Scientist: The target is a bacterial winged helix-turn-helix domain-containing protein, and the surface our minibinder covers is a charged helix with the loops and helix end beside it.

Target: PRPSEDEKEIIRIGQLEVNQLEHKVSVGGSEVVLTLKEYELLRKFLQHPGIVFSRDKLLNDIWGYEFSGETRTVDVHIRTLRQKLGEAGELIETIRGVGYRMAAVK

Starting binder: PIEEYIKIIQEAYEEVMEDIEEEIDNEPQAPPQPPLFINKQQRRRRRRRGRKGKPTKKEKREKLEKYEKQLQKDLEEIIEELLQQT

The predicted pose of the binder on its target:
Amino acid sequence: PRPSEDEKEIIRIGQLEVNQLEHKVSVGGSEVVLTLKEYELLRKFLQHPGIVFSRDKLLNDIWGYEFSGETRTVDVHIRTLRQKLGEAGELIETIRGVGYRMAAVK
Amino acid sequence: PIEEYIKIIQEAYEEVMEDIEEEIDNEPQAPPQPPLFINKQQRRRRRRRGRKGKPTKKEKREKLEKYEKQLQKDLEEIIEELLQQT
Repeated sequence: PRPSEDEKEIIRIGQLEVNQLEHKVSVGGSEVVLTLKEYELLRKFLQHPGIVFSRDKLLNDIWGYEFSGETRTVDVHIRTLRQKLGEAGELIETIRGVGYRMAAVK
Repeated sequence: PIEEYIKIIQEAYEEVMEDIEEEIDNEPQAPPQPPLFINKQQRRRRRRRGRKGKPTKKEKREKLEKYEKQLQKDLEEIIEELLQQT
């Protein structure tokens, strides 16, 4: 993408739209309120469609290496993110025994 | 929609705690016997050292309480962040 300093301003897949400048997420035109961690999870998935991220990888990338809390917080955030996204939440897939990914097609 | 989001957070927490409890109940026991040199008699005599079998009721409760405390702190942060955004 040409304007790396501005980042991609809007990322879209299906009904899901993420405005990175405003930190706004919309599904079907309706804004969805996400926590910071939910937002960072979604953005990571959108930047890497089809790539499976393990729970540990997500924890390190988003919560950081110094995070000493419970790794299962990733599971909680994935579940809340899916529910907040409604129909678009189906794009986030659980790959049992491996981790999570966003579907590459749709 | 704030009440709906809080409900979603609580349900997610409960589902994760159920998964954790099932994993604790299904934790593997001591490692399987080495296959090469141990027969039934030698296996009984060698007895496991170190790891016990299933956790006691007290140990299971303590594990669940630890997970609960850690996840509840995360839940509080999630809810506080949500309230600030509305």

Colleague: The binder's helices 1 and 3 lie against target R72 to K84, the preceding loop around E70, and the stretch from V33 to L36. No experimental measurements are involved, so every structure and outcome is a computational prediction.

Scientist: The starting design is our incumbent. Its Y5 packs against target V33 and K84. Is Y5F an upgrade or a downgrade?

Colleague: A large predicted downgrade, with no reliable placement on the target. Only the hydroxyl is removed, which suggests that this position needs a polar tip on its ring.

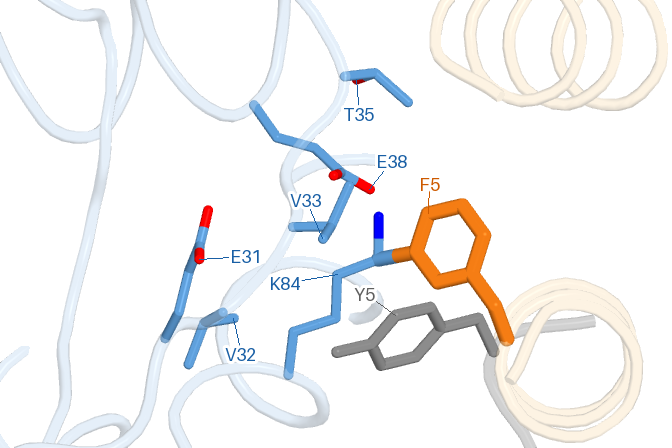
Y5F near target V33 and K84, with the old side chain gray, the new one orange and target residues blue. Dashes in these pictures mark polar contacts in a single prediction; the discussion ignores those that don't recur across predictions.

Scientist: Binder V16 rests on target D75 and V76, while binder L82 grazes target V33. Does V16Y/L82Q gain or lose affinity?

Colleague: It is predicted to lose a great deal, and its binding position is uncertain. Tyrosine may be too bulky for the valine's space, though L82Q could contribute.

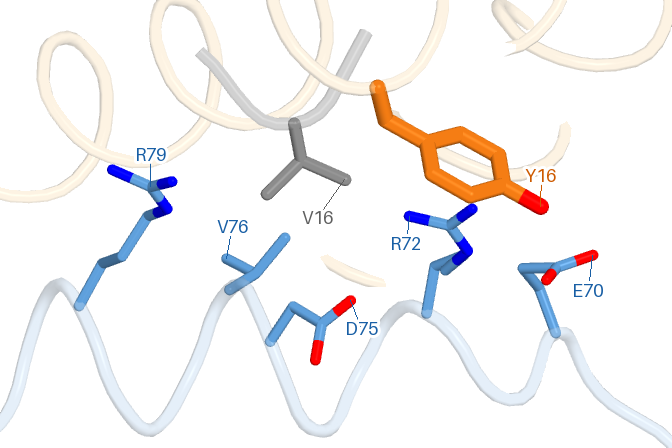
V16Y, laid onto the earlier design's pose, near target D75, V76 and R79.

Scientist: Binder I20 packs on target R72, and binder Y67 on target E70 and R72. How does I20Y/Y67N affect affinity?

Colleague: Computed affinity decreases sharply, and no convincing complex emerges. Both changes alter side chains lying against that arginine, so either could disturb the fit.

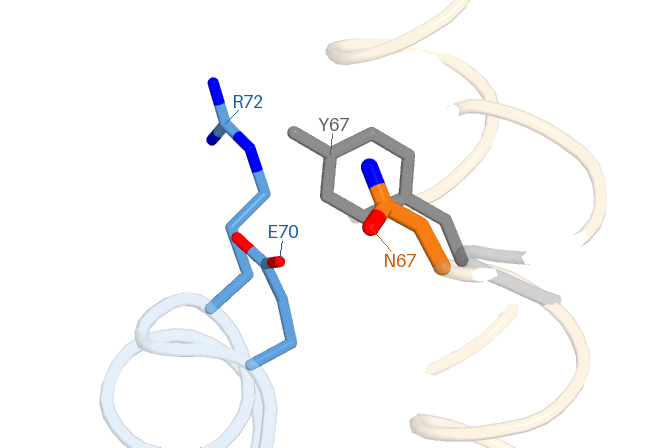
Y67N beside target E70 and R72.

Scientist: Is I20M alone, replacing that isoleucine against target R72, a gain-of-affinity substitution?

Colleague: No, it reduces predicted affinity and leaves the pose in doubt. Methionine is also hydrophobic, so isoleucine's compact, branched shape may be what matters.

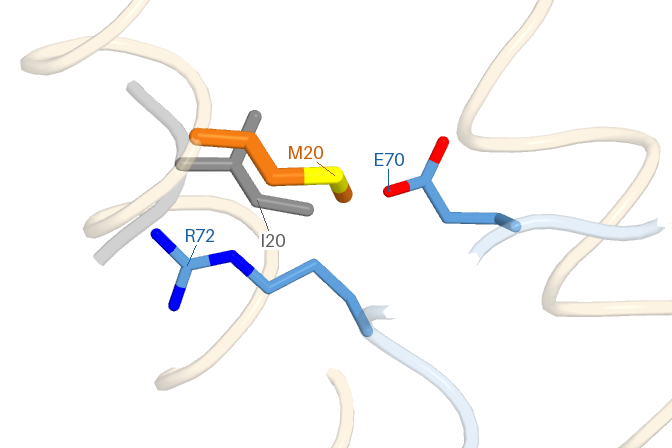
I20M beside target E70 and R72.

Scientist: Binder E23 forms a salt bridge with target R72. Does the E23Q variant bind more tightly?

Colleague: No, modelled binding is much weaker, without a dependable pose. Glutamine keeps nearly the same shape but has no charge, which points to the salt bridge as an anchor.

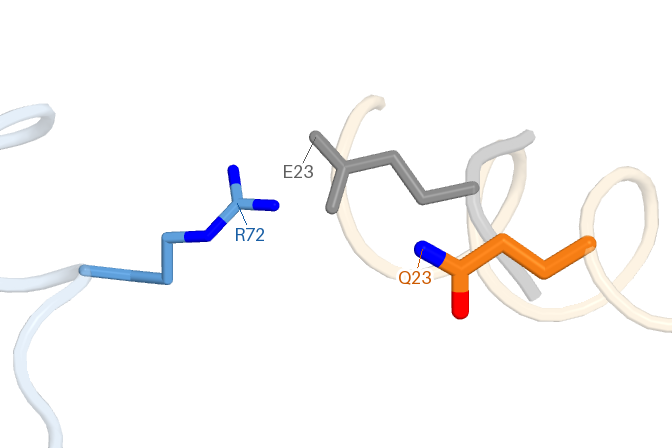
E23Q, laid onto the earlier design's pose, beside target R72.

Scientist: Does V16G, removing the side chain that meets target D75 and V76, enhance binding?

Colleague: No, it reduces predicted binding, and the placement is unclear. Glycine probably leaves a gap, and its flexibility may loosen the binder's helix.

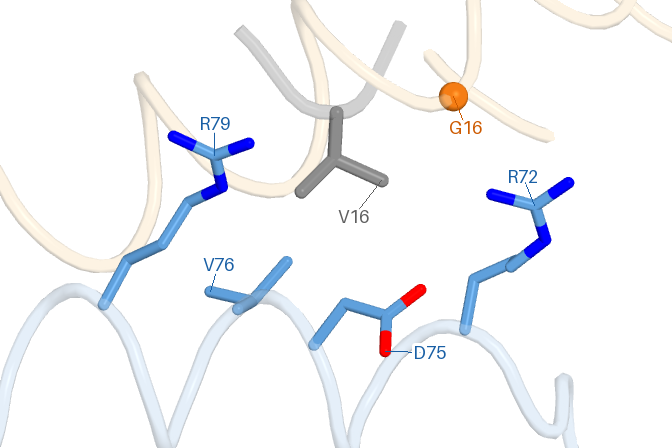
V16G, laid onto the earlier design's pose, near target D75, V76 and R79.

Scientist: Binder K66, in helix 3, makes no lasting contact with the target. Is K66Y an upgrade or a downgrade?

Colleague: A predicted upgrade, so this becomes the incumbent. The tyrosine only brushes target E70, and so light a contact doesn't readily explain the gain.

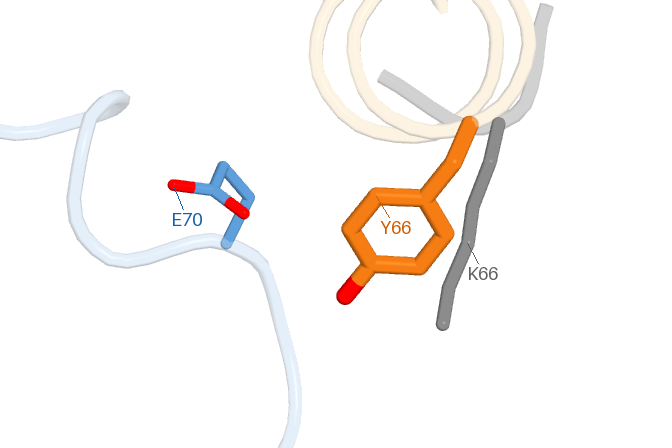
K66Y near target E70.

Scientist: V16W/Y67N replaces the valine on target D75 and V76 and the tyrosine on target E70 and R72. Does it gain or lose affinity?

Colleague: It loses heavily in the predictions, with no trustworthy pose. Tryptophan may crowd the target helix, while asparagine offers less packing surface than tyrosine. Their effects can't be separated.

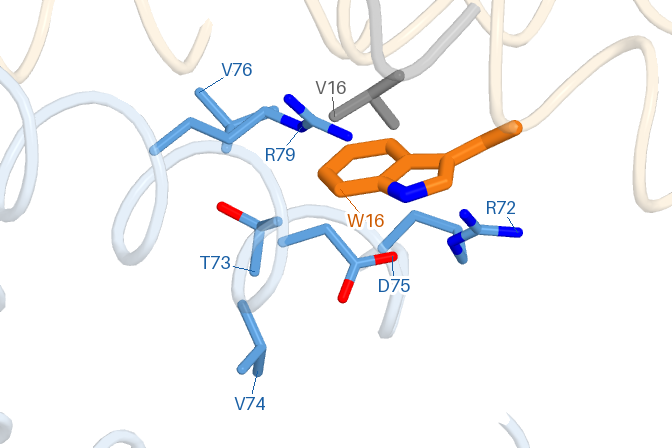
V16W, laid onto the earlier design's pose, near target R72, D75, V76 and R79.

Scientist: What does V16T/I78M do to affinity? Binder V16 sits on target D75 and V76, and binder I78 on target H77.

Colleague: Predicted affinity increases greatly, and the new incumbent carries both changes along with K66Y. Binder T16 still packs on target V76 and hydrogen-bonds to R79. Binder M78 spans target T35, H77 and T80, and binder I9 regains its original contact with T80. Threonine plausibly suits this spot by adding a hydroxyl at valine's size, while methionine reaches farther than isoleucine. Neither can take sole credit.

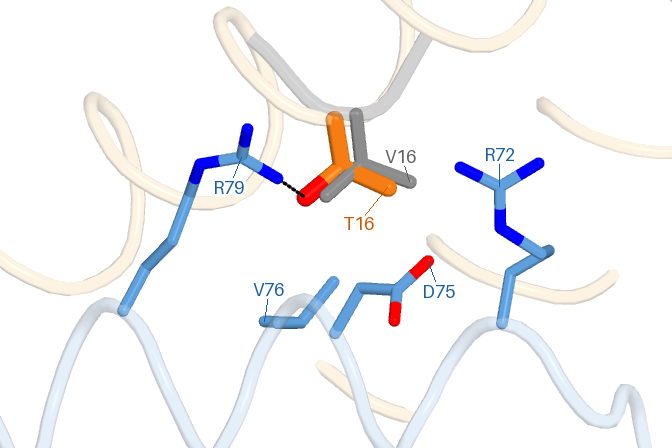
V16T among target R72, D75, V76 and R79.

Scientist: Binder T16 now meets target V76 and R79, and binder L82 packs on target T35. Is T16Q/L82W a gain-of-affinity pair?

Colleague: No, it greatly reduces computed affinity, and the binder finds no clear placement. Both side chains grow, so crowding at either site is plausible.

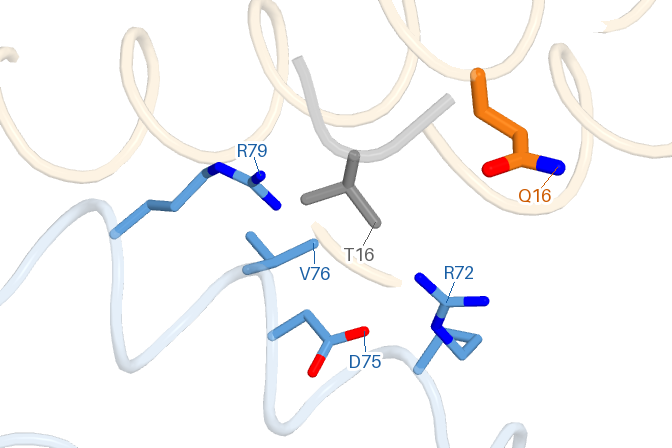
T16Q, laid onto the earlier design's pose, near target V76 and R79.

Scientist: Binder A12 lies against target R79, and Y67 against target E70 and R72. Does A12Y/Y67H bind more tightly than the incumbent?

Colleague: No, binding is expected to be far weaker, and the pose is unresolved. A ring in alanine's small space could push the helices apart, though the histidine may also matter.

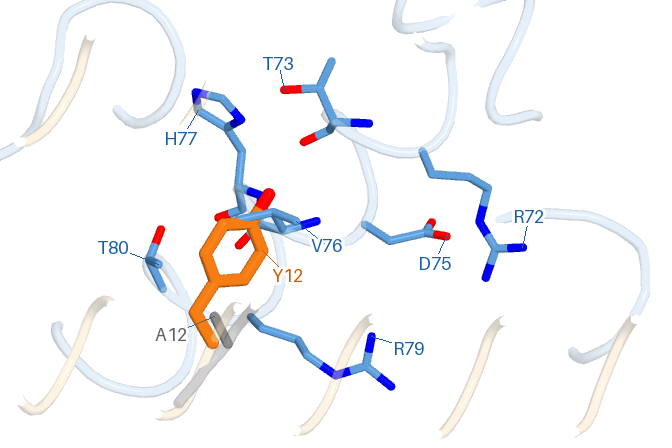
A12Y, laid onto the earlier design's pose, near target V76, R79 and T80.

Scientist: Binder E81 packs on target T35 and L36 and hydrogen-bonds to the L36 backbone. Does E81R enhance binding?

Colleague: No, it sharply reduces predicted binding. Arginine only skims those residues and loses the hydrogen bond. Binder Y5 also loses a hydrogen bond it had to the backbone of target V33. Glutamate can accept a bond from a backbone NH, whereas arginine's side chain is a donor, which probably explains the mismatch.

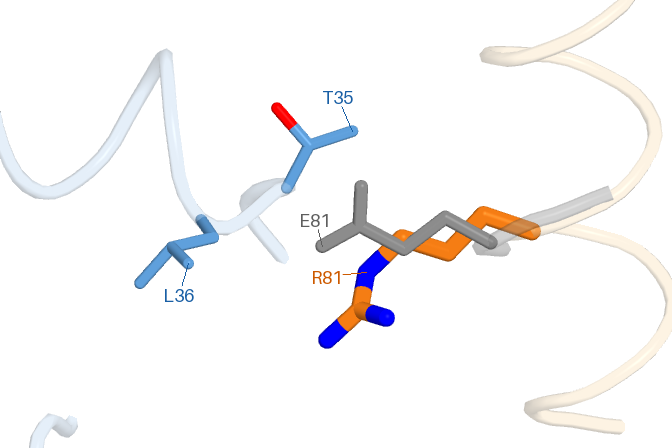
E81R beside target T35 and L36.

Scientist: Y67D/M78I replaces the tyrosine on target E70 and R72 and the methionine on target T35, H77 and T80. Upgrade or downgrade?

Colleague: A steep predicted downgrade, with no credible pose. Aspartate may repel target E70, and restoring isoleucine presumably gives up methionine's reach. This pairing doesn't reveal what the methionine alone is worth.

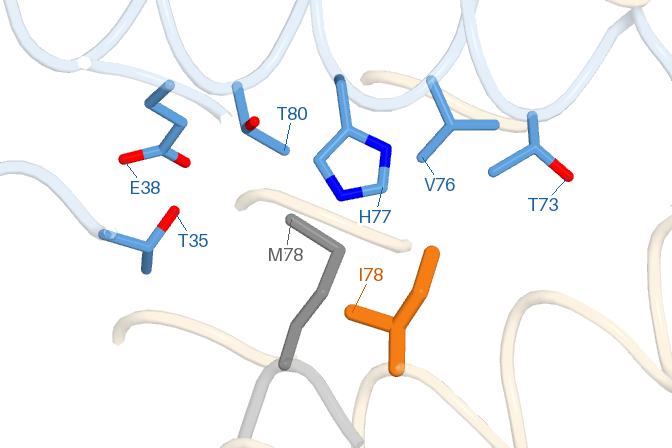
M78I near target T35, H77 and T80.

Scientist: Binder Y5 packs on target V33 and K84 and bonds to the V33 backbone, while binder D19 forms a salt bridge with target R79. Does Y5D/D19Y gain or lose affinity?

Colleague: It loses much of its modelled affinity. Binder D5 hardly reaches target K84, and binder Y19 packs on target D75, R79 and T94 without the salt bridge. Binder E15 loses its bridge to R79 too, and I9 leaves target T80. Binder I8, A12 and T16 pick up contacts, but extra packing apparently can't replace the lost polar anchors.

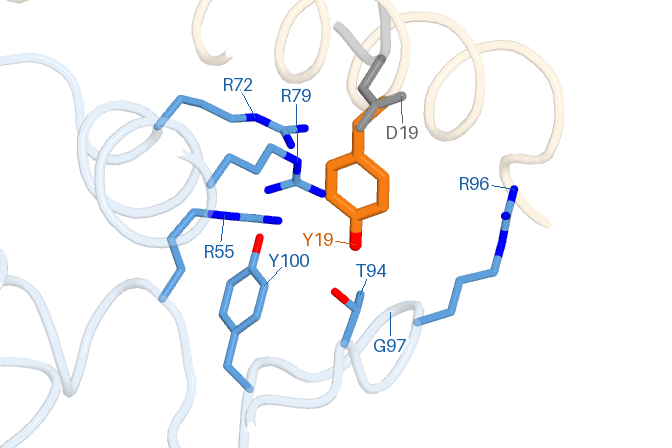
D19Y near target R72, R79 and T94.

Scientist: Binder Q70 packs on target E70, and E81 holds target T35 and L36. What is the effect of Q70N/E81R?

Colleague: Predicted affinity decreases steeply. Binder N70 keeps its contact, but R81 merely grazes target K37. The binder's Y5 loses its backbone bond, and its I9 and L71 lose packing, although A12 gains target V76. E81R fares badly alone, so it is the likelier cause.

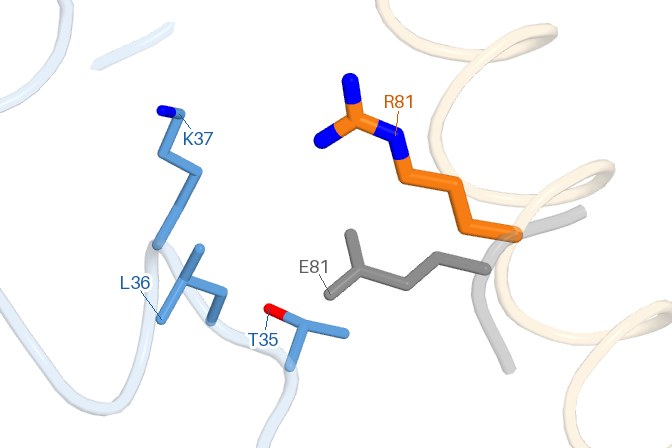
E81R near target T35, L36 and K37.

Scientist: T16Q/I20D replaces the threonine on target V76 and R79 and the isoleucine on target R72. Is that a gain-of-affinity pair?

Colleague: No, computed affinity falls a long way, and the placement is unreliable. Glutamine may be too long, and aspartate sacrifices hydrophobic packing, even if its charge looks attractive beside an arginine.

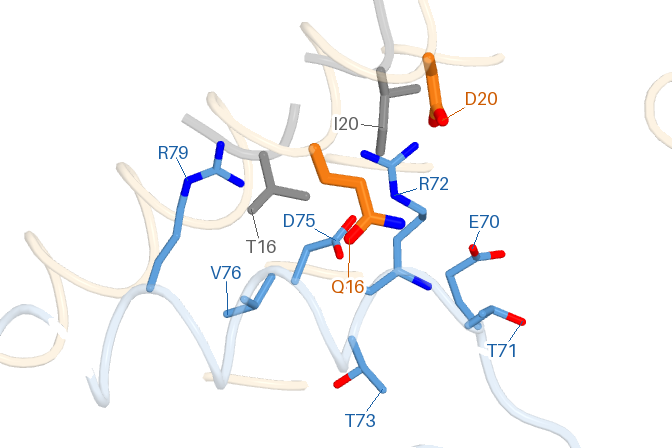
T16Q/I20D, laid onto the earlier design's pose, near target R72, V76 and R79.

Scientist: Binder Y67 packs on target E70 and R72, and binder D74 touches and hydrogen-bonds to target T73. Does Y67R/D74T bind more tightly?

Colleague: Yes, it is predicted to, and it becomes the incumbent. Binder R67 forms a salt bridge with target E70, despite nearing the positive R72. Binder T74 keeps the bond to T73 and adds packing on target V76. Elsewhere, binder A12 gains target V76 and T16 gains R72, while binder D19 nears the like-charged D75. Binder Y66 loses a hydrogen bond it had to E70, and L71 leaves target R72 and T73. The new bridge and threonine's methyl group may outweigh those costs, but neither change is isolated.

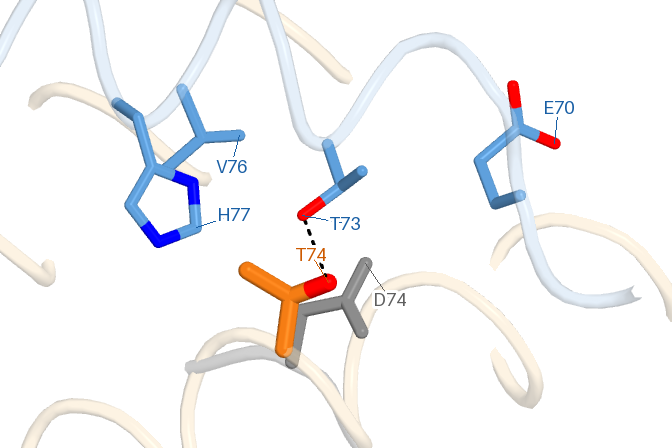
D74T near target T73, V76 and H77.

Scientist: Which design is best overall?

Colleague: That one, carrying V16T/K66Y/Y67R/D74T/I78M. It is predicted to bind far better than the starting design, with a confidently modelled interface.

Final binder: PIEEYIKIIQEAYEETMEDIEEEIDNEPQAPPQPPLFINKQQRRRRRRRGRKGKPTKKEKREKLEYREKQLQKTLEEMIEELLQQT

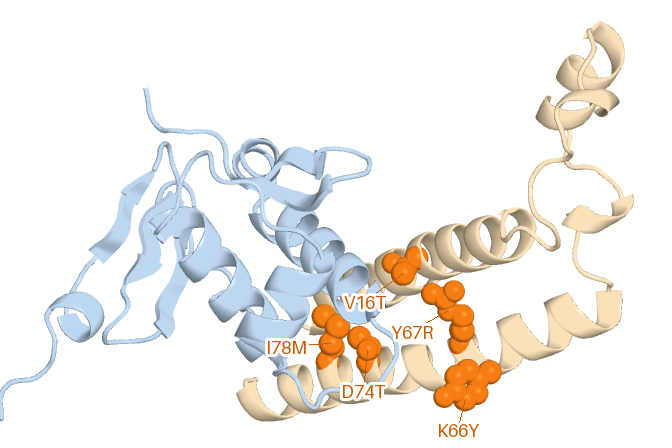
The whole final complex, with the target pale blue, the binder pale orange and side chains that differ from the start as orange spheres.

Scientist: So what does this target want from a binder?

Colleague: The predictions favor acidic side chains facing its arginines: binder E23 for target R72, and E15 and D19 for R79. They also favor binder Y5 and E81, which hydrogen-bond to the target backbone at V33 and L36. Binder Q85 bonds to target L34 nearby, though it is never varied.

Along the target helix, the favored binder side chains are compact: alanine at 12, threonine at 16 and 74, and isoleucine at 20. Methionine at 78 adds reach toward target T35, H77 and T80. Near target E70, the best design has tyrosine at 66 and arginine at 67. Support for the choices at 12, 19, 67, 74 and 78, and for threonine at 16, comes from paired changes.

The predictions argue against removing the hydroxyl at binder position 5, neutralizing 23, or putting arginine at 81, methionine at 20 or glycine at 16. Less certainly, they discourage bulky side chains at 12 and 16, and asparagine, histidine or aspartate at 67.